The target was a bacterial anti-sigma factor antagonist, a type of protein that binds an anti-sigma factor and so frees a sigma factor to direct transcription. Its site combined helical surface with neighbouring loops, offering both hydrophobic and polar side chains to the binder, an antibody Fv. All structures and binding changes here came from a structure prediction model's assessment of each variant's interface, not from measurement.

Target sequence: MTLLSEPCDDGITIVRMDGRLDLVTAAQVKQQLTELVASGHRRLIFDLDRVSFVDSSGLGALISGLKVARQAGGDLRIARANQQVRTLLNLTMLERVLRPYETLEEARAGYSQIVAD

Starting Fv: VH: EVQLVESGGGLVQPGGSLRLSCATSGYDADKSIIHWVRQAPGKGLEWVASINYMVGFENYNQRFKGRFTISLDKSKRTAYLQMNSLRAEDTAVYYCASQTFSGEFYWGQGTLVTVSS VL: DIQMTQSPSSLSASVGDRVTITCRASQSVSYYGKNWLHWYQQKPGKAPKVLISYASNLQSGVPSRFSGSGSGTDFTLTISSLQPEDFATYYCQHRARPPWTFGQGTKVEIK

Structure prediction before any mutation:
């Protein structure tokens, strides 16, 4: 699992992920997300276009990162998840918490919008 | 063998409170969702609430939000449904059910809650 | 919320009959390449038992006389030759997104 952080304008950071997010890689990813937020990157978009597989441990790492980002006043969004990841999100009841945006543009737009209700 | 054992049902007056328990054994509950589903006498099934065992994320049927709380004690491998401000229409058999992240389905035997003066 | 409507609410049938039960969702329950619709059997005094997952996947240990079909909003459970142990109430449920609503049930009774 490879992570590339790309800070953008408006304080958004895109994290490009490549490989598998599973039991073997989850702890490392969780630690990197915690460090990323601690260094001030709290408005995150995880690009899953090159992520082939996510298991329950990997999903747990994403949820941990979401909690840390929200505690810091930010958020964590995911984009471009494949069929396997979307099925896992529904099966685990996490789709409404980690909505899988279709595009990076859609995920970015949510940060610039005024949230109603 | 897989077991989901509900307990804590009984007779309670309107406005009262009751806590149901669902003890789990015989499967990897850590990788599952625990559900509470109820069935009023002679009526159909109604989903009440769910908790992701792994990460503790809760989902509620809007009808019960604010009155019912699902929770989990991992050390006892037990899920709970705290029911407050009970009404006569809450009279039902309450089932604990589980779906694993691999898609297996399990149901308990149910516990009867009667809300009556 | 997605509402599930079953038809009929009850039916009477004889052993050997073909039985068809329908379930209609108020909105599509198909997405991510799956139909998020499950069928359950419940006998009096017992917990529900899953028969079919994802509209058409027969669960382990369920007899082949049970089958499911459909997509989107319209789904069917078929029992090709009714047996004595099949007299029960049948429910559909969607799991597309919360709340995960059930149909009102179809009671299958002996004629």
């Amino acid at each position: 699992m490879t992570l590339l952080s790309e800070p953008c304008d408006d304080g958004i950071t895109i994290v490009r992920m490549d490989g598998r997010l599973d039991l073997v890689t989850a702890a490392q990813v969780k630690q990197q997300l915690t460090e990323l937020v601690a260094s001030g990157h709290r408005r995150l978009i995880f690009d899953l276009d090159r992520v082939s597989f996510v298991d329950s441990s990997g999903l747990g790492a994403l949820i941990s990162g979401l909690k840390v980002a929200r505690q810091a006043g930010g958020d964590l969004r995911i984009a471009r998840a494949n069929q396997q990841v979307r099925t896992l999100l529904n099966l685990t009841m996490l789709e409404r918490v980690l909505r899988p945006y279709e595009t990076l543009e859609e995920a970015r737009a949510g940060y610039s919008q005024i949230v109603a209700d | 063998e897989v077991q989901l054992v509900e307990s804590g049902g009984g007779l309670v007056q309107p406005g009262g409170s009751l806590r149901l328990s669902c003890a789990t054994s015989g499967y990897d509950a850590d990788k599952s969702i625990i559900h509470w589903v109820r069935q009023a006498p002679g009526k159909g099934l109604e989903w009440v609430a769910s908790i992701n065992y792994m990460v503790g994320f809760e989902n509620y049927n809007q009808r019960f939000k604010g009155r019912f709380t699902i929770s989990l004690d991992k050390s006892k491998r037990t899920a709970y449904l705290q029911m407050n401000s009970l009404r006569a229409e809450d009279t039902a058999v309450y089932y604990c059910a589980s779906q694993t992240f691999s898609g297996e389905f399990y149901w308990g035997q149910g516990t009867l809650v009667t809300v009556s003066s | 919320d997605i509402q599930m409507t079953q038809s009929p609410s009850s039916l009477s049938a004889s052993v050997g009959d073909r039985v068809t039960i329908t379930c209609r969702a108020s909105q599509s329950v198909s997405y991510y390449g799956k139909n998020w619709l499950h069928w359950y059997q419940q006998k009096p005094g017992k917990a529900p038992k899953v028969l079919i997952s994802y509209a058409s996947n027969l669960q382990s240990g369920v007899p082949s006389r049970f089958s499911g079909s459909g997509s989107g909003t319209d789904f069917t459970l078929t029992i090709s030759s009714l047996q004595p142990e099949d007299f029960a109430t049948y429910y559909c449920q969607h799991r597309a997104r919360p709340p995960w609503t059930f149909g009102q049930g179809t009671k299958v009774e002996i004629k």

Residues are numbered sequentially along each chain, not by an antibody scheme. At the start, the heavy chain lay mainly against the target's T92, M93, L94, R96 and V97, while the light chain met the more polar stretch of Q83, R86, T87, N90 and E95. The starting Fv served as the first working design, meaning the best so far, against which each mutant was judged.

The first mutant, heavy-chain K31T/F101R, was far less likely to bind, by the model. Heavy-chain K31 had only grazed target S56, whereas F101 in CDR-H3 had rested against target S56 and T92. Replacing that ring with a flexible, charged arginine may have removed useful packing, but the mutant could not be placed reliably on the target, so its new contacts were unknown.

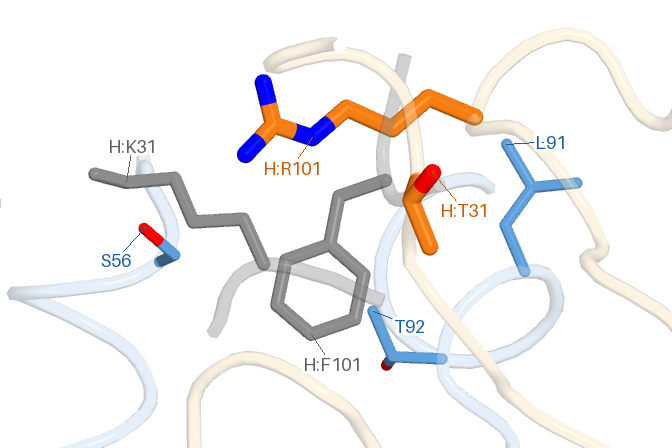
Heavy-chain F101R and K31T near target S56, L91 and T92, with old side chains in gray, new ones in orange and target residues in blue. These views use one predicted model apiece and draw its polar contacts as dashes; a bond that most other predictions lack is treated as absent in the text.

Heavy-chain N59D/F101V was also expected to hurt badly. Heavy-chain N59 in CDR-H2 had hydrogen-bonded to target R96. Aspartate might seem a natural partner for arginine, but no dependable complex emerged to show such a pairing. Valine kept position 101 hydrophobic while shortening its reach, so either swap could have been responsible.

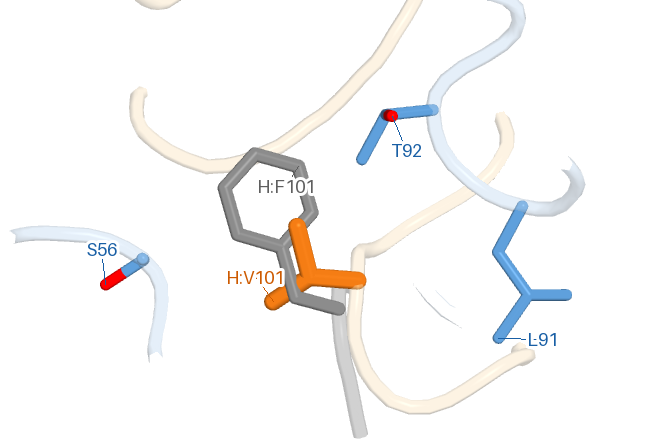
Heavy-chain F101V beside target S56, L91 and T92.

Combining heavy-chain M54L with light-chain A96L made predicted binding much less likely. Heavy-chain M54 had brushed target S56 and G60, and light-chain A96 in CDR-L3 had hydrogen-bonded to target N90 through its backbone. Leucine can make the same backbone bond, so the old contacts did not explain why the model lost confidence in the complex.

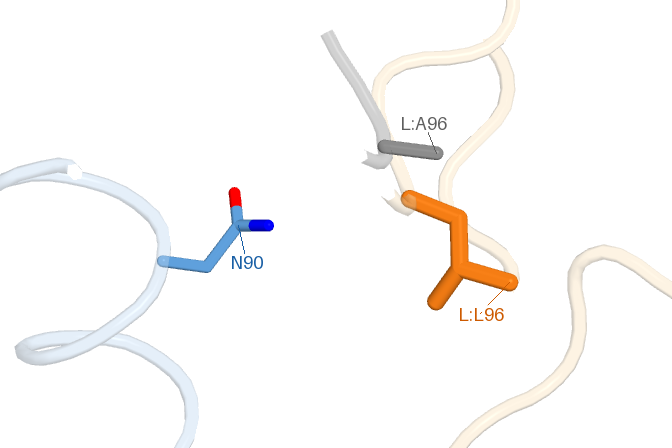
Light-chain A96L beside target N90.

Heavy-chain N52V with light-chain Y32F/W36F was expected to do considerable harm. Heavy-chain N52 had hydrogen-bonded to the backbone of target T92. Light-chain Y32 in CDR-L1 had bonded to target R86 and E95, and through its backbone to Q83, while the framework residue W36 lay against target T87 and N90. The swaps removed an amide and a hydroxyl and shrank a ring all at once, and no trustworthy structure showed which loss mattered.

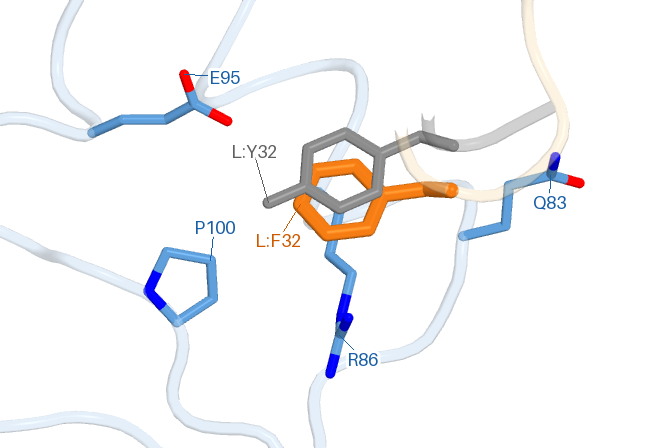
Light-chain Y32F among target Q83, R86, E95 and P100.

The model rated heavy-chain F101Q with light-chain Y32N far less likely to bind. Both amides can form hydrogen bonds, but neither offers the flat face that heavy-chain F101 had laid on target S56 and T92, or light-chain Y32 on target R86. Lost ring packing was a plausible cause, though the mutant's position on the target was uncertain.

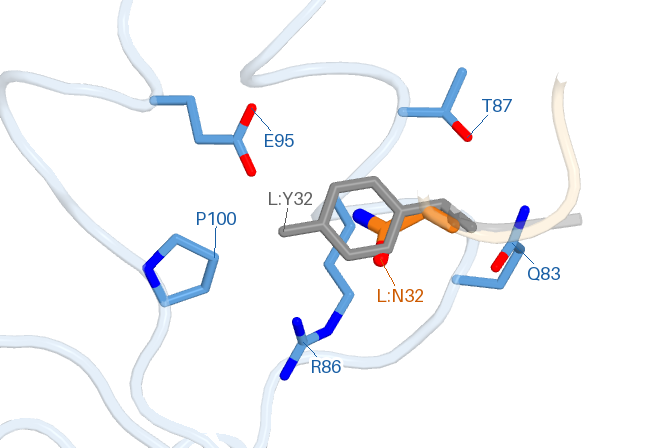
Light-chain Y32N, laid onto the earlier design's pose, with target Q83, R86, T87, E95 and P100.

For heavy-chain F57W with light-chain Y32R, the expected effect was again strongly harmful. Heavy-chain F57 in CDR-H2 had nestled against target L94, R96 and V97, where tryptophan would need more room. Arginine at light-chain 32 could in principle pair with target E95, but would also bring a positive charge near R86. With no reliable complex, both ideas remained conjecture.

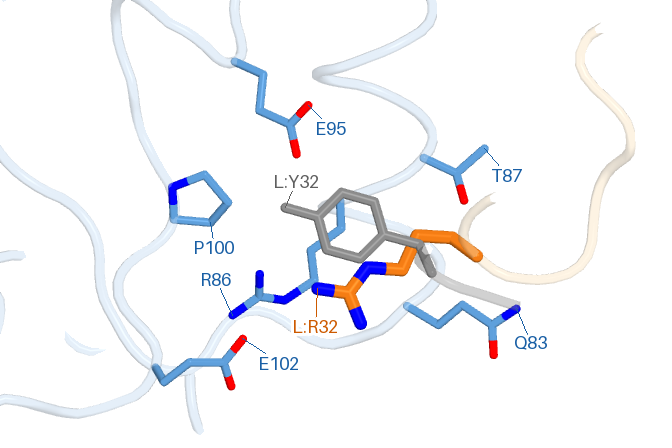
Light-chain Y32R among target Q83, R86, T87, E95, P100 and E102.

Heavy-chain N52M/G103A with light-chain A96L was much less likely to bind, by the model, and produced no convincing arrangement. Methionine could not reproduce the hydrogen bond from heavy-chain N52 to the backbone of target T92. Heavy-chain G103 had made no lasting contact, though replacing glycine can restrict a loop, and the part played by the light-chain leucine could not be separated out.

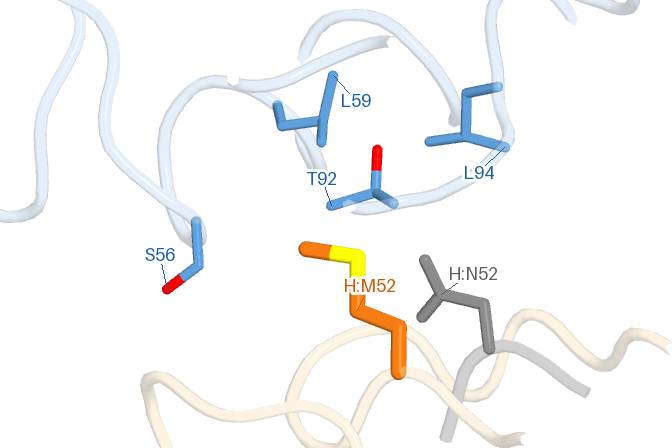
Heavy-chain N52M near target S56, L59, T92 and L94.

Heavy-chain F57I with light-chain G33F was expected to help greatly. The smaller heavy-chain I57 kept its contact with target L94 but gave up R96 and V97. In CDR-L1, light-chain G33 had scarcely reached target Q83, whereas the new phenylalanine lay against it. Heavy-chain Q99 also gained a hydrogen bond to the backbone of target L91. The added ring and this bond may have outweighed the lost packing, although neither swap was tested alone. Both entered the working design.

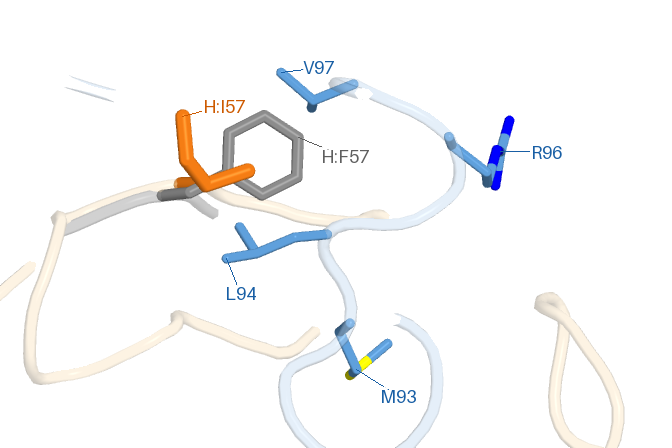
Heavy-chain F57I with target M93, L94, R96 and V97.

On that background, heavy-chain I57F with light-chain A96L sharply lowered the modelled likelihood of binding. The restored heavy-chain phenylalanine touched target I63 and V97 as well as L94, and light-chain L96 kept the backbone bond to target N90. However, heavy-chain Q99 lost its bond to target L91. A small shift in the fit may have cost more than the extra packing supplied.

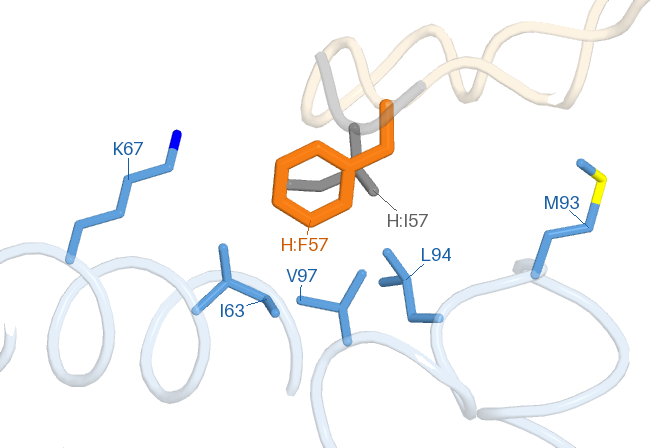
Heavy-chain I57F with target I63, K67, M93, L94 and V97.

Heavy-chain Y53A/I57F with light-chain Q59E was expected to hurt, though less severely. Heavy-chain F57 added target V97 to its contact with L94, while heavy-chain 53 and light-chain 59 had no consistent contact before or after. The contacts therefore offered no explanation, and the working design kept its isoleucine.

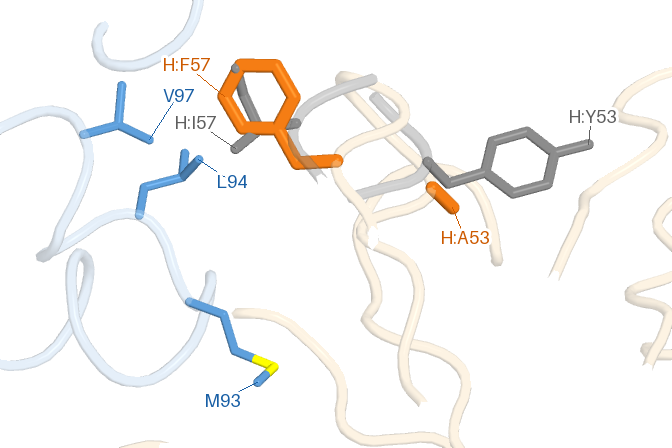
Heavy-chain I57F and Y53A, shown with target M93, L94 and V97.

Heavy-chain F101L with light-chain Y32W proved far less likely to bind, by the model, which found no secure placement. Leucine preserved the hydrophobicity of heavy-chain F101 but not its flat shape against target S56 and T92. Tryptophan kept a ring at light-chain 32 but changed its size and hydrogen-bonding geometry beside target R86 and E95. Even these chemically similar replacements may have fitted poorly.

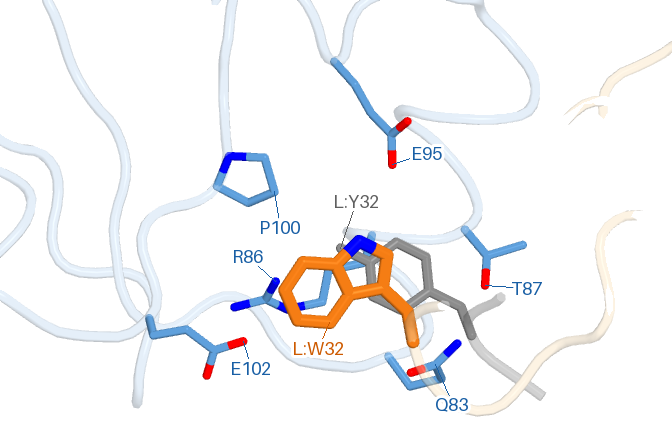
Light-chain Y32W among target Q83, R86, T87, E95, P100 and E102.

A large predicted loss followed heavy-chain I57K with light-chain A96F. Lysine put a charge where heavy-chain I57 had met hydrophobic target L94, not far from positive R96. Phenylalanine added considerable bulk where the light-chain backbone bonded to target N90. Either could have disrupted the interface, which was too uncertain to inspect.

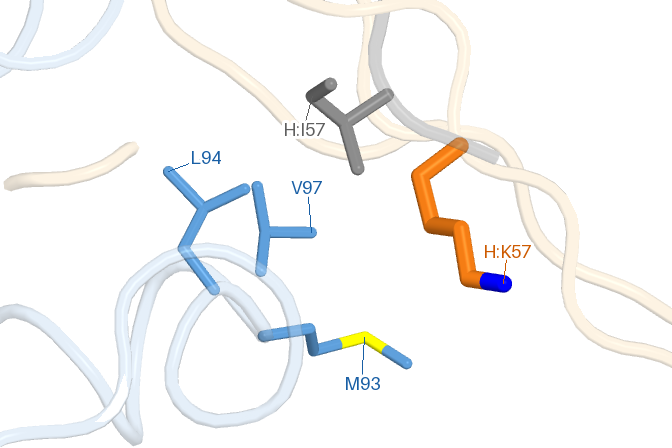
Heavy-chain I57K near target M93, L94 and V97.

Heavy-chain N52Y with light-chain F33M was likewise expected to hurt a great deal, and gave no credible complex. Light-chain methionine replaced the ring lying on target Q83. Heavy-chain tyrosine, like valine and methionine before it, removed the small amide that bonded to the backbone of target T92. That pattern suggested the amide mattered, although it was never changed alone.

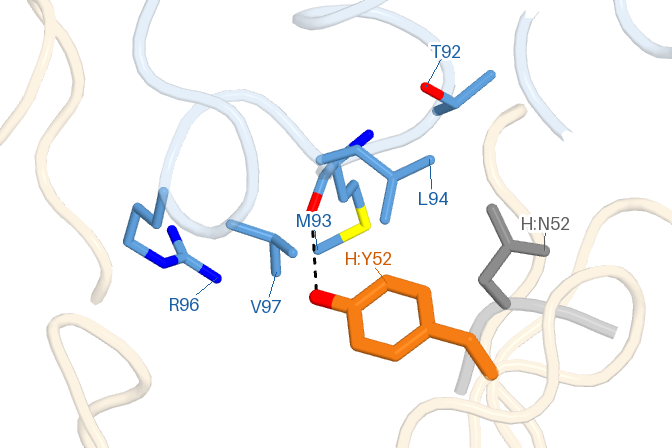
Heavy-chain N52Y near target T92, M93, L94, R96 and V97.

Heavy-chain I33V/I57F with light-chain S30Y was more likely to bind, by the model. Heavy-chain V33 in CDR-H1 kept the contacts with target T92 and M93, and F57 reached V97 alongside L94. Light-chain 30 made no persistent contact as either residue. Heavy-chain H35 took over from S50 against target M93, and Q99 now packed against target L91, so the shorter valine may have let this region settle closer. All three swaps were kept, and the mixed history of I57F suggested that its value depended on the accompanying changes.

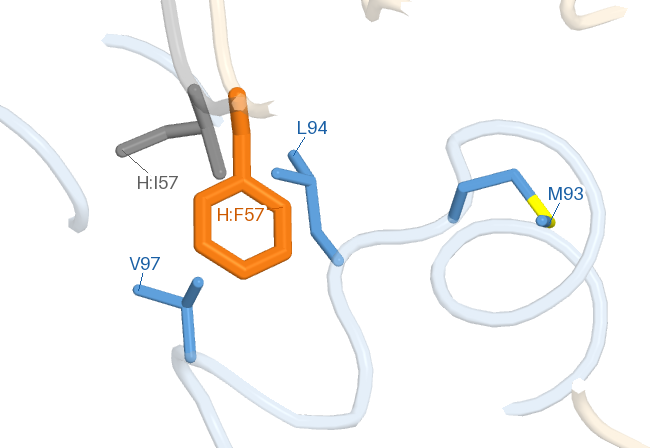
Heavy-chain I57F beside target M93, L94 and V97.

Light-chain Y54N/A96L was expected to help. Light-chain Y54 in CDR-L2 had only skimmed target L91, and asparagine made no regular contact, while L96 retained the backbone bond to target N90. The changes appeared elsewhere. Light-chain Y31 gained a hydrogen bond to target R86 but stopped packing against E95, and Y32 exchanged its backbone bond to target Q83 for packing against N82 and Q83. Heavy-chain N59 also ceased packing against target M93. A resettled CDR-L1 may explain the gain, and both swaps were kept, even though A96L had previously appeared only in poorer mutants.

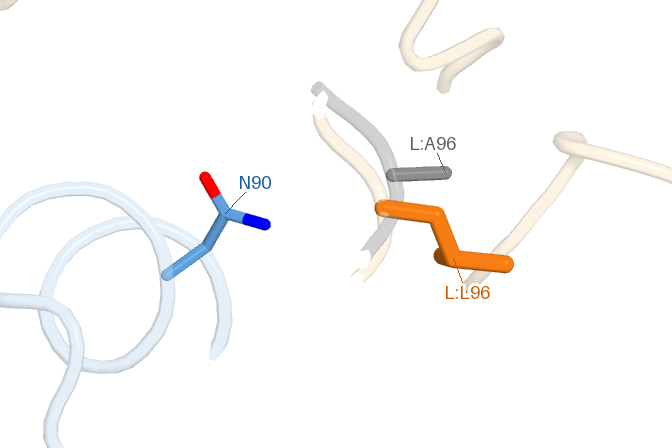
Light-chain A96L next to target N90.

That mutant was the best design overall, with a confidently modelled interface and a far higher predicted likelihood of binding than the start. It carried heavy-chain I33V and light-chain S30Y/G33F/Y54N/A96L, with heavy-chain 57 back at phenylalanine.

Final Fv: VH: EVQLVESGGGLVQPGGSLRLSCATSGYDADKSVIHWVRQAPGKGLEWVASINYMVGFENYNQRFKGRFTISLDKSKRTAYLQMNSLRAEDTAVYYCASQTFSGEFYWGQGTLVTVSS VL: DIQMTQSPSSLSASVGDRVTITCRASQSVYYYFKNWLHWYQQKPGKAPKVLISNASNLQSGVPSRFSGSGSGTDFTLTISSLQPEDFATYYCQHRLRPPWTFGQGTKVEIK

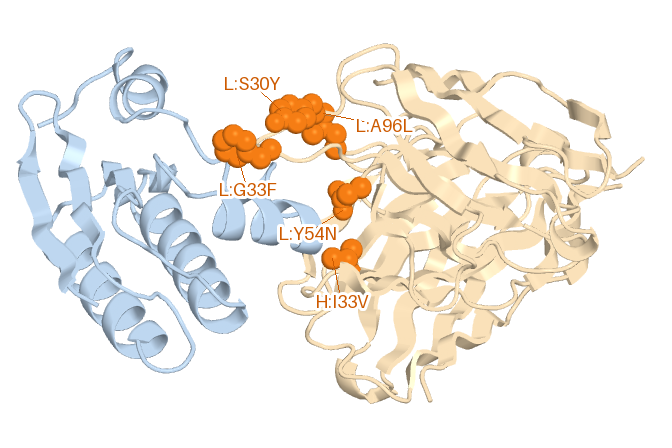
The final complex, with the target in pale blue, the binder in pale orange and side chains that differ from the start as orange spheres.

For this target, the predictions favored hydrophobic cover around the loop carrying M93, L94 and V97. Target M93 was surrounded by heavy-chain V33 and H35 and light-chain P98 and W100, while target L94 suited heavy-chain V55 and either phenylalanine or isoleucine at 57. Heavy-chain F101 supplied a flat ring against target S56 and T92. Amides at heavy-chain 52, 59 and 99 bonded to the target backbone at T92, M93 and L91 respectively, with N59 also reaching target R96.

On the polar side, the predictions favored light-chain aromatics: Y31 bonding to target R86 and E95, Y32 and F33 lying against target Q83, and W36 against target T87 and N90. Light-chain 95 and 96 held target N90 through their backbones, and 96 accepted alanine or leucine depending on context. They disfavored mutants that replaced heavy-chain N52 or F101 or light-chain Y32, or that put lysine or tryptophan at heavy-chain 57. Because every swap came with others, these preferences were inferences from combinations.